# Nanobody mutations at the interface with a rhodanese-like protein

The target is a rhodanese-like domain-containing protein from a Chloroflexota bacterium.

Target sequence: MIQEVDLQRAKELIGEGIPIVDVREQRDYDSAHVPGAVHIPLNDILMDTSILPEGDILFVCNVGVTSRVASEMALAAGRANVYNMSDGTKGWVAEGNPVDSA

Starting nanobody, numbered sequentially along the chain: QVQLQESGGGLVQAGSSLRLACAATGSGFIITHAGWYRQAPGKQRGMVAIIADDGATEYADSVKGRFTISRDNAKNTVYLQMNSLKPEDTATYYCHAVTRRGIAGGIIIRLYWGQGTQVTVSS

The two are predicted to dock like this:
């Protein structure tokens, strides 16, 4: 099952060490992304789910819609727990949280 | 096999509207996610709008407020209403759909792209 998580829950998961996967296009990732997020564009995941980090994953996009597709693919590939940050990177930024850039 | 057929592109003046349609043909699948990407010459293909099966949407900042994505699940068709068109919107527009199909022992997920339809906005 996909677990939709708000920013508070996402921060808790991140603090516990969950791998963060940003599924946006390269330009968006380079501009600003959640610290520690690895960039794996949605199209690459759709072609080969084996490129995802092992274990549970927190997926992120701009507003939580594209990352929900990635979450569905990971579940179909046999992941037990998959998390989708429903507020996305835009919500993360709007709340004043730190970001990295490429 | 799923096929996507795009329609509705054309040449229009700035300020005009166009409506793109993307019809998915085939059987035995559900569209979980669909959307539109566009590519201008010399640019990377970029996201325009995405809609999920529950109606949730995401838009590129450059089109927010002017473009509206919608879907008609009975017709397996996704629409992009483009209002207040600008010369910057000139591009080949591609639809995509992510499909889900149940099989014995699992689920198959596939991504399909349309062939593209040209939208040209003159100043």
């Amino acid at each position: 099952m996909i677990q939709e998580v708000d920013l508070q829950r996402a921060k808790e998961l991140i603090g516990e060490g969950i791998p963060i996967v940003d599924v946006r296009e390269q330009r968006d990732y380079d501009s600003a992304h959640v610290p520690g997020a690895v960039h794996i564009p949605l199209n690459d995941i759709l072609m080969d789910t084996s490129i995802l980090p092992e274990g549970d994953i927190l997926f992120v996009c701009n507003v939580g819609v594209t990352s929900r597709v990635a979450s569905e693919m990971a579940l179909a590939a046999g992941r037990a727990n998959v998390y989708n940050m429903s507020d996305g990177t835009k919500g993360w930024v709007a709340e004043g949280n730190p970001v990295d850039s490429a | 096999q799923v096929q996507l057929q795009e329609s509705g592109g054309g040449l229009v003046q700035a300020g005009s509207s166009l409506r793109l349609a993307c019809a998915a043909t085939g059987s035995g699948f559900i569209i979980t996610h669909a959307g539109w990407y566009r590519q201008a010459p010399g640019k990377q293909r970029g996201m325009v709008a995405i809609i999920a099966d529950d109606g949730a949407t995401e838009y590129a900042d450059s089109v927010k407020g002017r473009f509206t994505i919608s879907r008609d699940n009975a017709k397996n068709t996704v629409y992009l209403q483009m209002n207040s068109l600008k010369p910057e919107d000139t591009a080949t527009y591609y639809c995509h759909a992510v499909t889900r199909r149940g099989i014995a022992g699992g689920i198959i997920i596939r991504l399909y792209w349309g062939q593209g339809t040209q939208v040209t906005v003159s100043s």

All structures and effects on binding described here are computed estimates that no experiment has tested.

## The CDR loops facing target residues 63 to 72

Step 1 makes His33Phe in the binder's CDR1 and Val98Leu in CDR3. His33 rests on target Val69, which Val98 only grazes. With both mutations adopted, the target is predicted to be held more tightly, and this design becomes the parent. Phe33 spans target Arg68, Val69 and Glu72, Leu98 reaches Glu72, and binder Tyr37 and Trp113 meet target Asn43 and Leu46, respectively. The larger nonpolar side chains probably cover the helix better, although their contributions cannot be separated.

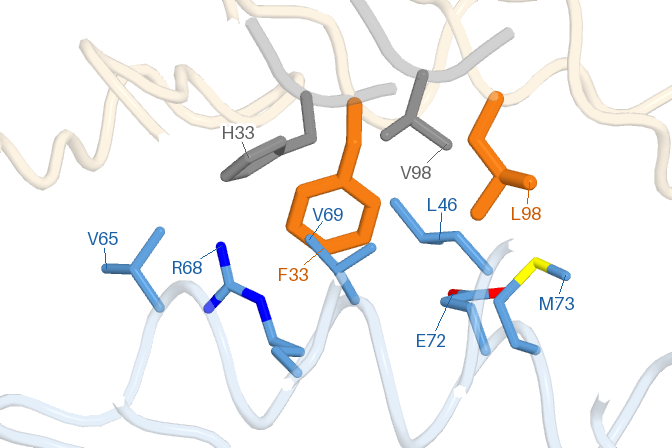
His33Phe and Val98Leu near target Arg68, Val69 and Glu72, with old side chains in gray, new ones in orange and target residues in blue. Here and below, any dashes link polar atoms that lie close in one sampled model; the discussion ignores those that don't recur across predictions.

Step 2 makes Ala52Asp and Glu58Lys in CDR2. Ala52 brushes target Arg68, while Glu58 lies against target Val63, Val65 and Thr66 and hydrogen bonds to Thr66, including its backbone. When modeled, the complex is greatly destabilized, and the parent is kept. No reliable pose emerges. Lysine cannot accept hydrogen bonds as a carboxylate does, a likely cause, though Asp52 may contribute.

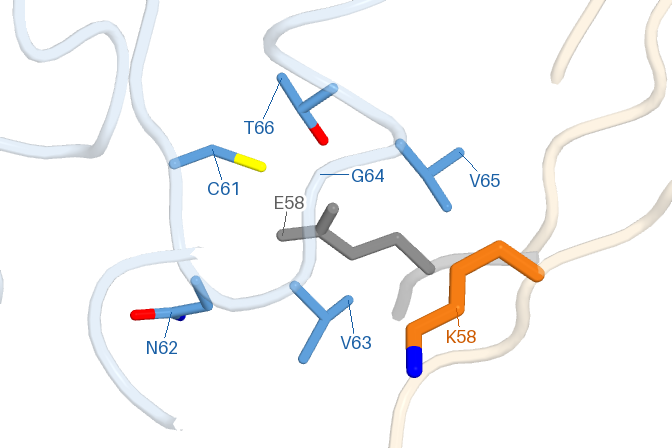
Glu58Lys beside target residues Cys61 to Thr66.

Step 3 makes Thr57Pro, at a CDR2 residue that only skims target Val65. The mutation is predicted to hurt binding and is dropped. Pro57 is just as peripheral, but binder Ile50 loses contact with target Thr66. Proline restricts the backbone and lacks an amide hydrogen, so it may disturb the strand next to Glu58.

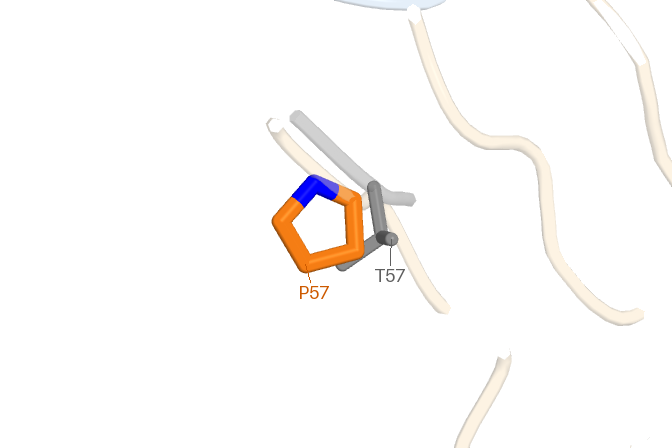
Thr57Pro, with no target residue near enough to be drawn.

## Around target Glu72 and Thr66

Step 4 combines Phe33Lys, Thr57Val and Arg100His. Phe33 covers target Arg68, Val69 and Glu72, Thr57 grazes target Val65, and Arg100 in CDR3 forms a salt bridge with Glu72. The computed interface is far worse than that of the parent, which stays. The binder has no dependable placement. Putting a positive charge near Arg68 and giving up the salt bridge are both plausible costs.

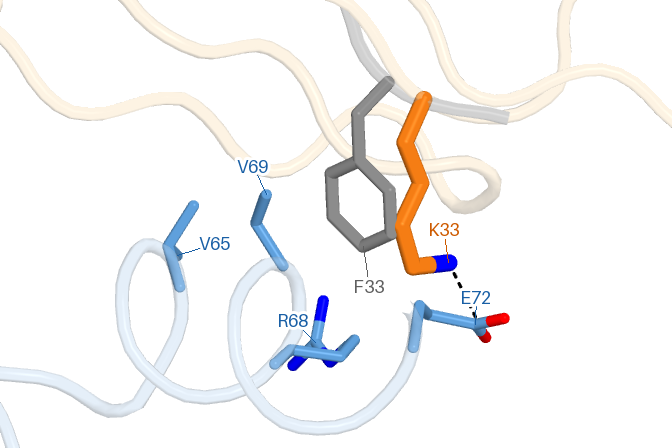
Phe33Lys beside target Val65, Arg68, Val69 and Glu72.

Step 5 combines Glu58Val, Arg100Lys and Ile109Met. Glu58 hydrogen bonds to target Thr66, Arg100 pairs with target Glu72, and Ile109 in CDR3 sits on target Ala76. Relative to the parent, the variant is predicted to be a much poorer binder and is discarded. Its pose is uncertain. Lys100 keeps the charge and Met109 stays nonpolar, so the missing carboxylate at 58 is the likeliest, though unproven, cause.

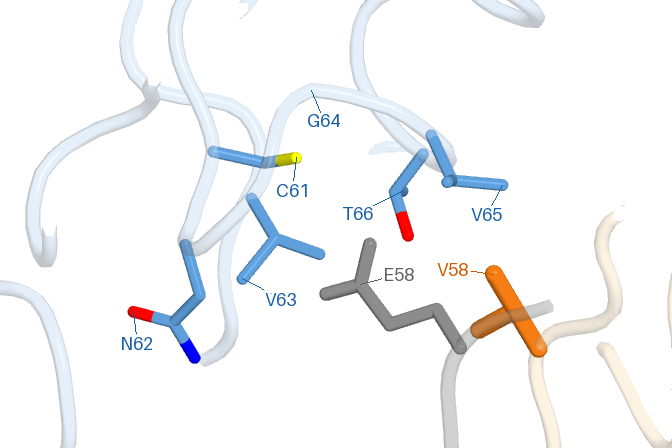
Glu58Val beside target residues Cys61 to Thr66.

Step 6 exchanges two binder charges through Glu58Arg and Arg100Glu, at the residues bonded to target Thr66 and Glu72. Should the exchange be adopted, the target is expected to be held more weakly, so the parent remains. The model settles on no trustworthy pose. Net charge is unchanged, but Arg58 is a poor hydrogen bond acceptor and Glu100 would presumably repel Glu72.

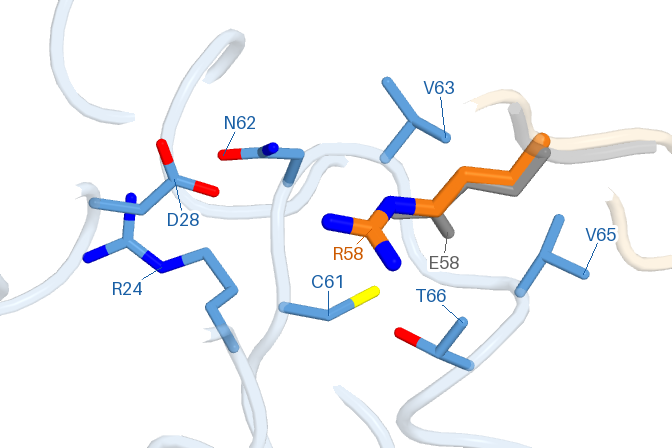
Glu58Arg, laid onto the parent's pose, near target Arg24, Asp28, Cys61, Asn62, Val63, Val65 and Thr66.

## The surface around target Leu46 and Val69

Step 7 combines Ile50Tyr and Ala56Ser in CDR2 with Leu111Val in CDR3. Ile50 touches target Thr66 and Val69, Ala56 skims target Val65 and Arg68, and Leu111 rests on target Leu46. The modeled complex is stabilized, and the variant becomes the parent. Tyr50 extends to target Leu42, Val111 adds target Met73, and Ser56 stays marginal. Binder Leu98 trades Glu72 for Leu46, Val69 and Met73, while Tyr37 and Trp113 lose their contacts. Better matching of nonpolar surfaces probably explains the gain, which cannot be assigned to one mutation.

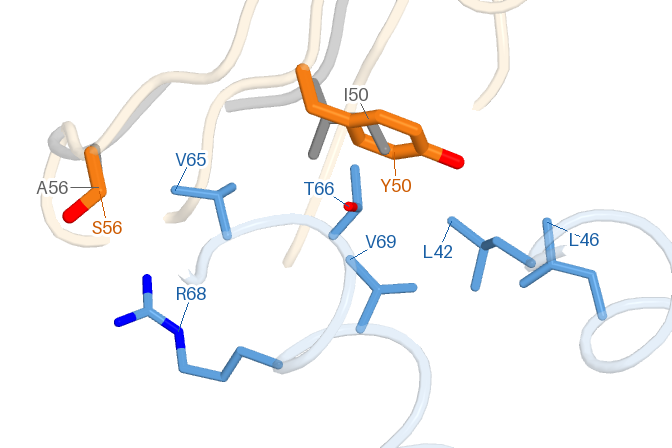
Ile50Tyr and Ala56Ser near target Leu42, Val65, Thr66, Arg68 and Val69.

Step 8 makes Phe33Leu and Leu98Gly. Phe33 lies across target Arg68, Val69 and Glu72, and Leu98 against target Leu46, Val69 and Met73. The pair is predicted to hurt binding severely and is not kept. No credible pose is found. Both side chains shrink, which would likely leave a gap over Val69, and glycine may also loosen CDR3.

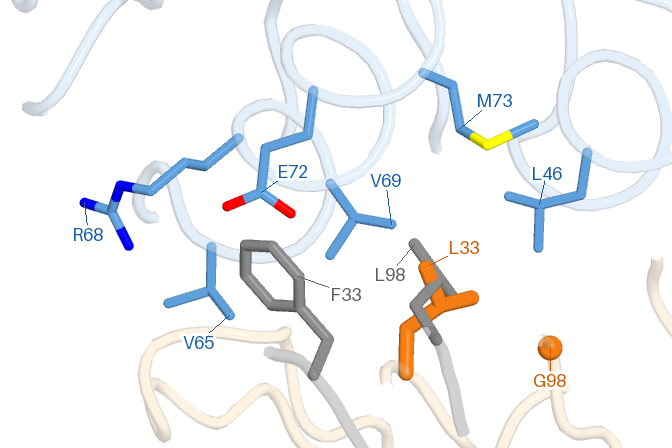
Phe33Leu and Leu98Gly near target Leu46, Arg68, Val69, Glu72 and Met73.

## CDR2 and its neighbors along target residues 63 to 72

Step 9 makes Ser56Tyr and Glu58Leu. Ser56 lightly touches target Val65 and Arg68, and Glu58 now hydrogen bonds to the backbone of both Val65 and Thr66. The interface is computed to be far worse, leaving the parent in place. The pose is unresolved. Leucine could cover the nearby valines but cannot satisfy backbone amides, and the bulky Tyr56 may add crowding.

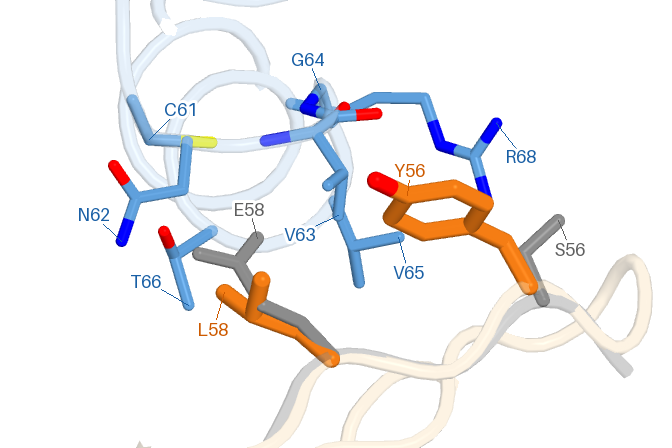
Glu58Leu and Ser56Tyr, laid onto the parent's pose, near target Cys61 to Thr66 and Arg68.

Step 10 makes Asp54Glu and Arg100Val, at residues that form salt bridges with target Arg68 and Glu72, respectively. Compared with the parent, the result is a much poorer predicted binder and is set aside. Glu54 keeps its bridge, whereas Val100 has no stable contact. Binder Leu98 leaves target Leu46, although Tyr37 and the Met47 backbone pick up target Asn43 and Glu25. The lost bridge to Glu72 seems the main cost, but the mutations are not separated.

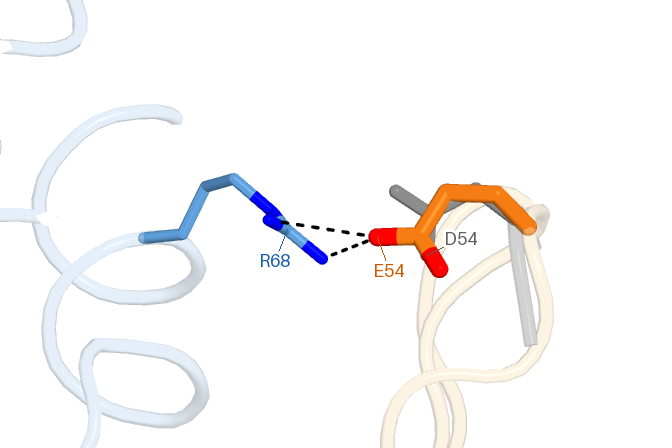
Asp54Glu beside target Arg68.

Step 11 makes Phe33His and Glu58Asp, altering the ring over target Val69 and the carboxylate at target Val65 and Thr66. With these in place, the target is expected to be held far more weakly, and the parent stands. No pose can be trusted. Aspartate keeps the charge but may be too short to reach the backbone, while histidine offers a smaller, more polar ring.

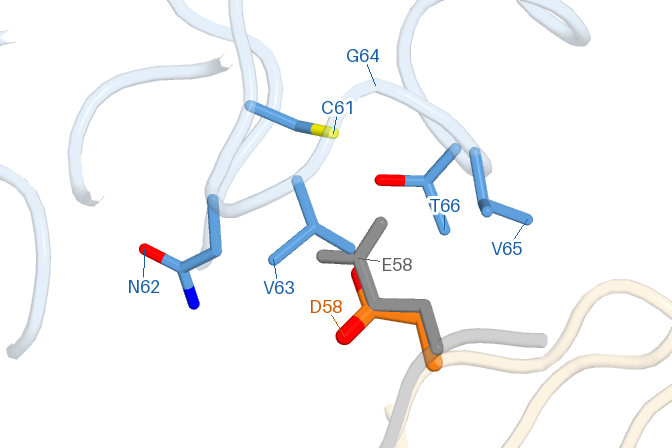
Glu58Asp beside target residues Cys61 to Thr66.

Step 12 makes Glu58Val alone, replacing the residue that touches target Val63 and bonds to Val65 and Thr66. In the model the complex is destabilized, so Glu58 is retained. Val58 makes no lasting contact, and the binder shifts. Phe33 leaves target Arg68 and Glu72, and Tyr50 leaves Val69. New contacts, including a hydrogen bond from binder Thr32 to Glu72, do not compensate. This single mutation suggests that Glu58 fixes the binder's position.

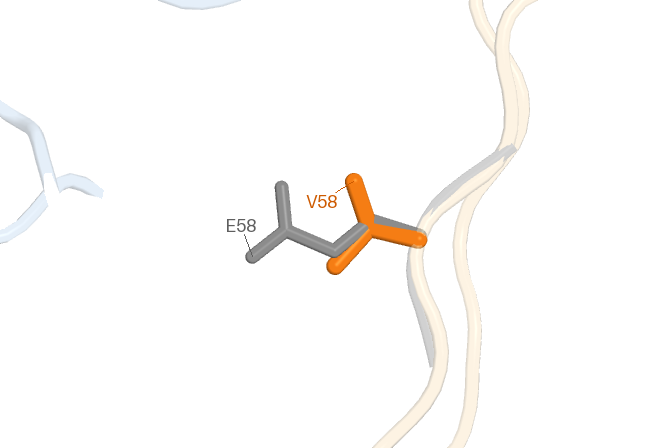
Glu58Val, with the parent laid onto the new pose and no target residue near enough to be drawn.

Step 13 combines Ala52Thr, Asp54Glu and Ile109Phe. Ala52 grazes target Arg68, Asp54 pairs with it, and Ile109 contacts target Ala76. The set is predicted to hurt binding greatly and is rejected. The binder cannot be placed reliably. Since Glu54 can keep its bridge, as in step 10, added bulk at 52 or 109 may be responsible, but no contacts confirm this.

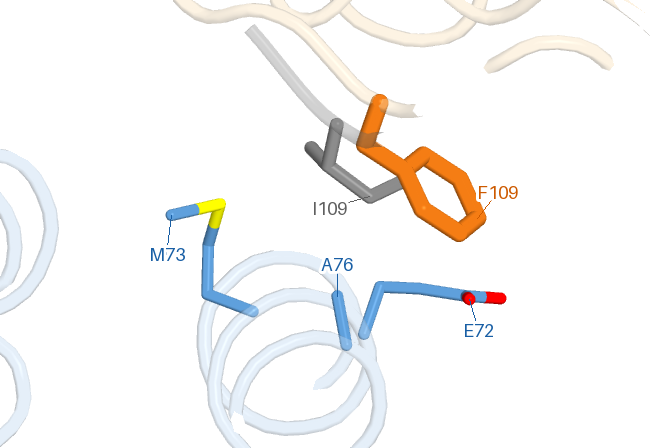
Ile109Phe near target Glu72, Met73 and Ala76.

Step 14 makes Phe33Trp and Asp54Gln. Both original residues engage target Arg68, Phe33 by packing and Asp54 by charge. The predicted interface falls far below the parent's, and neither mutation is carried forward. There is no convincing pose. Glutamine gives up the salt bridge, and tryptophan may be too large for the space over the helix.

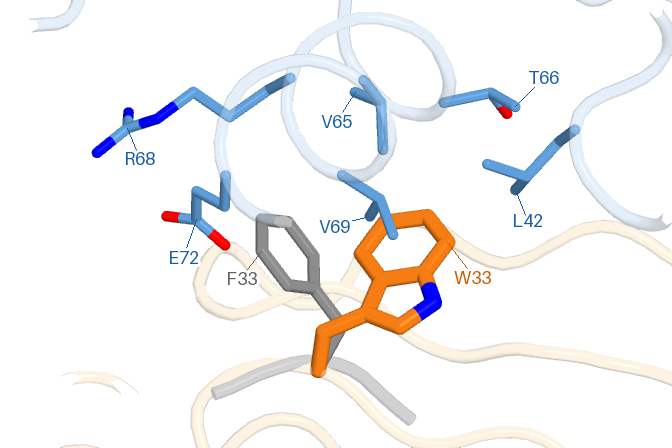
Phe33Trp near target Leu42, Val65, Thr66, Arg68, Val69 and Glu72.

Step 15 makes Phe33Ile and Leu98Tyr, at two residues that share target Val69, with Phe33 also reaching Arg68 and Glu72, and Leu98 reaching Leu46 and Met73. The variant is predicted to bind much more poorly than the parent, which is kept. Ile33 turns toward target Val65 and Thr66, and Tyr98 misses Met73. Binder Tyr50 loses Leu42 and Val69, and Glu58 loses its bond to the Val65 backbone. A new salt bridge from binder Asp53 to Arg68 apparently cannot offset the disrupted packing.

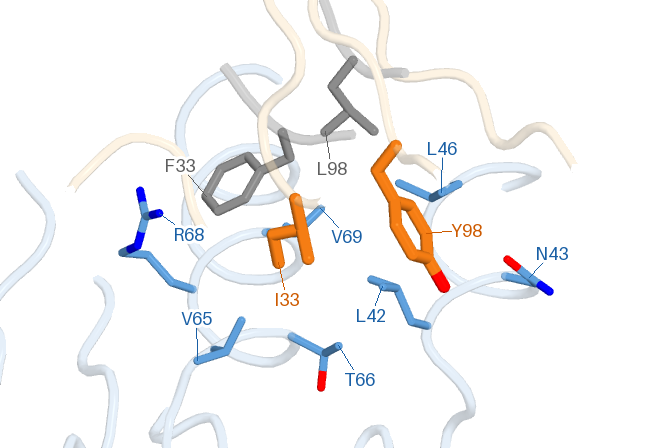
Phe33Ile and Leu98Tyr near target Leu42, Leu46, Val65, Thr66 and Val69.

## CDR1 and the CDR3 edge near target Ala76

Step 16 makes Ile30Asn, at a CDR1 position with no consistent target contact. On adopting it, the binder is expected to hold the target more tightly, and it becomes the parent. Asn30 makes no steady contact either. Binder Ile107 gains target Leu75 and Ala76, the Met47 backbone bonds to target Glu25, and Lys64 moves away from the like-charged target Lys90, while Leu98 loses Met73. The effect appears indirect, and the contacts do not reveal how it arises.

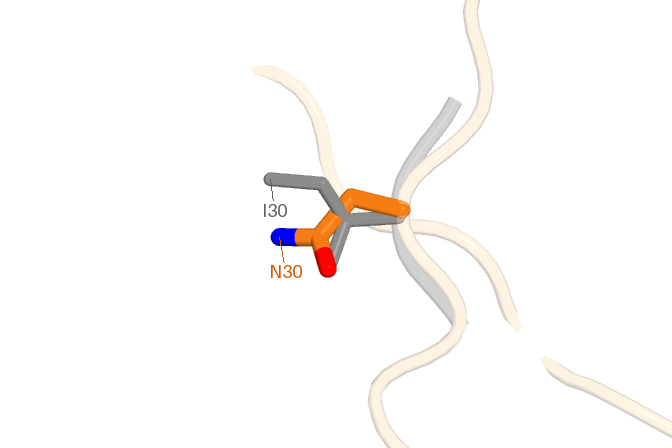
Ile30Asn, with no target residue near enough to be drawn.

Step 17 makes Arg100His alone, at the salt bridge with target Glu72. Modeling gives a destabilized complex, so Arg100 stays. His100 keeps only a hydrogen bond to Glu72. Binder Leu98 trades target Leu46 for Met73, and the Met47 to Glu25 and Ile107 to Leu75 contacts disappear. A shorter, mostly neutral side chain probably cannot replace the charge pair.

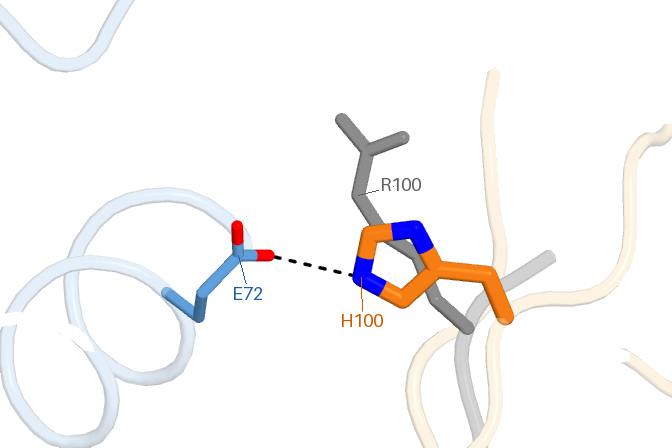
Arg100His beside target Glu72.

Step 18 makes Gly28Ile in CDR1 and Ile109Val in CDR3. Gly28 has no regular target contact, and Ile109 touches target Glu72, Met73 and Ala76. The pair is predicted to help binding and is adopted. Ile28 stays off the interface, Val109 keeps Glu72 and Ala76, and Arg100 now also packs against Glu72, although binder Lys64 returns near target Lys90. The smaller valine may let Arg100 settle closer, but an indirect effect of Ile28 cannot be excluded.

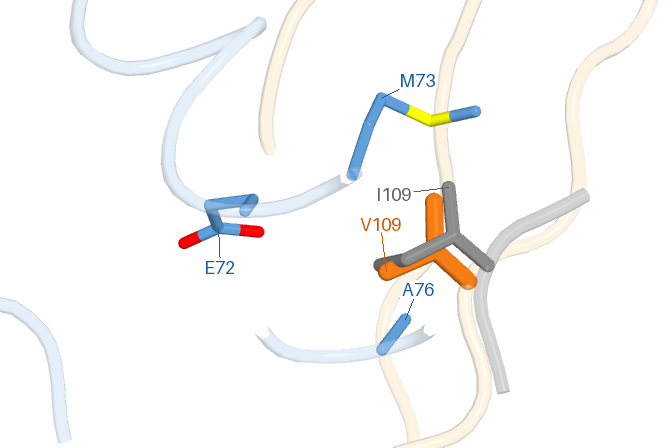
Ile109Val near target Glu72, Met73 and Ala76.

## The interface as a whole

The design from step 18 is the best overall, with a confidently modeled interface and far better predicted binding than the start. It carries Gly28Ile, Ile30Asn, His33Phe, Ile50Tyr, Ala56Ser, Val98Leu, Ile109Val and Leu111Val.

Final sequence: QVQLQESGGGLVQAGSSLRLACAATGSIFNITFAGWYRQAPGKQRGMVAYIADDGSTEYADSVKGRFTISRDNAKNTVYLQMNSLKPEDTATYYCHALTRRGIAGGIIVRVYWGQGTQVTVSS

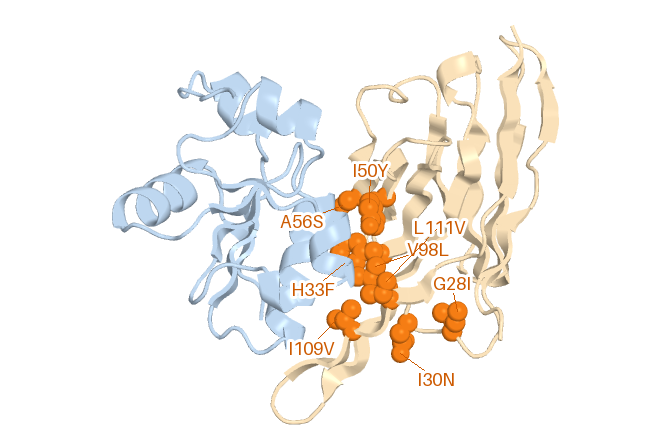
The final complex, with the target in pale blue, the binder in pale orange and side chains that differ from the start as orange spheres.

The predictions favor a nonpolar center flanked by specific polar contacts. At the center, they favor phenylalanine at binder position 33 over target Arg68, Val69 and Glu72, tyrosine at 50 toward Leu42, Thr66 and Val69, and leucine at 98 on Leu46 and Val69. Compact aliphatic residues at 107, 109 and 111 cover target Met73, Leu75 and Ala76. These preferences rest largely on combined mutations.

Single mutations support glutamate at binder position 58, which bonds to the target backbone at Asn62, Val65 and Thr66, and arginine at 100, which pairs with target Glu72. Every variant replacing either fares worse in the models. An acidic residue at 54 complements target Arg68, though its contribution is never isolated.

The predictions argue against removing or reversing these charges, placing proline at 57, or departing from the size and shape of Phe33 and Leu98. They also leave room for changes outside the contact surface, such as asparagine at 30.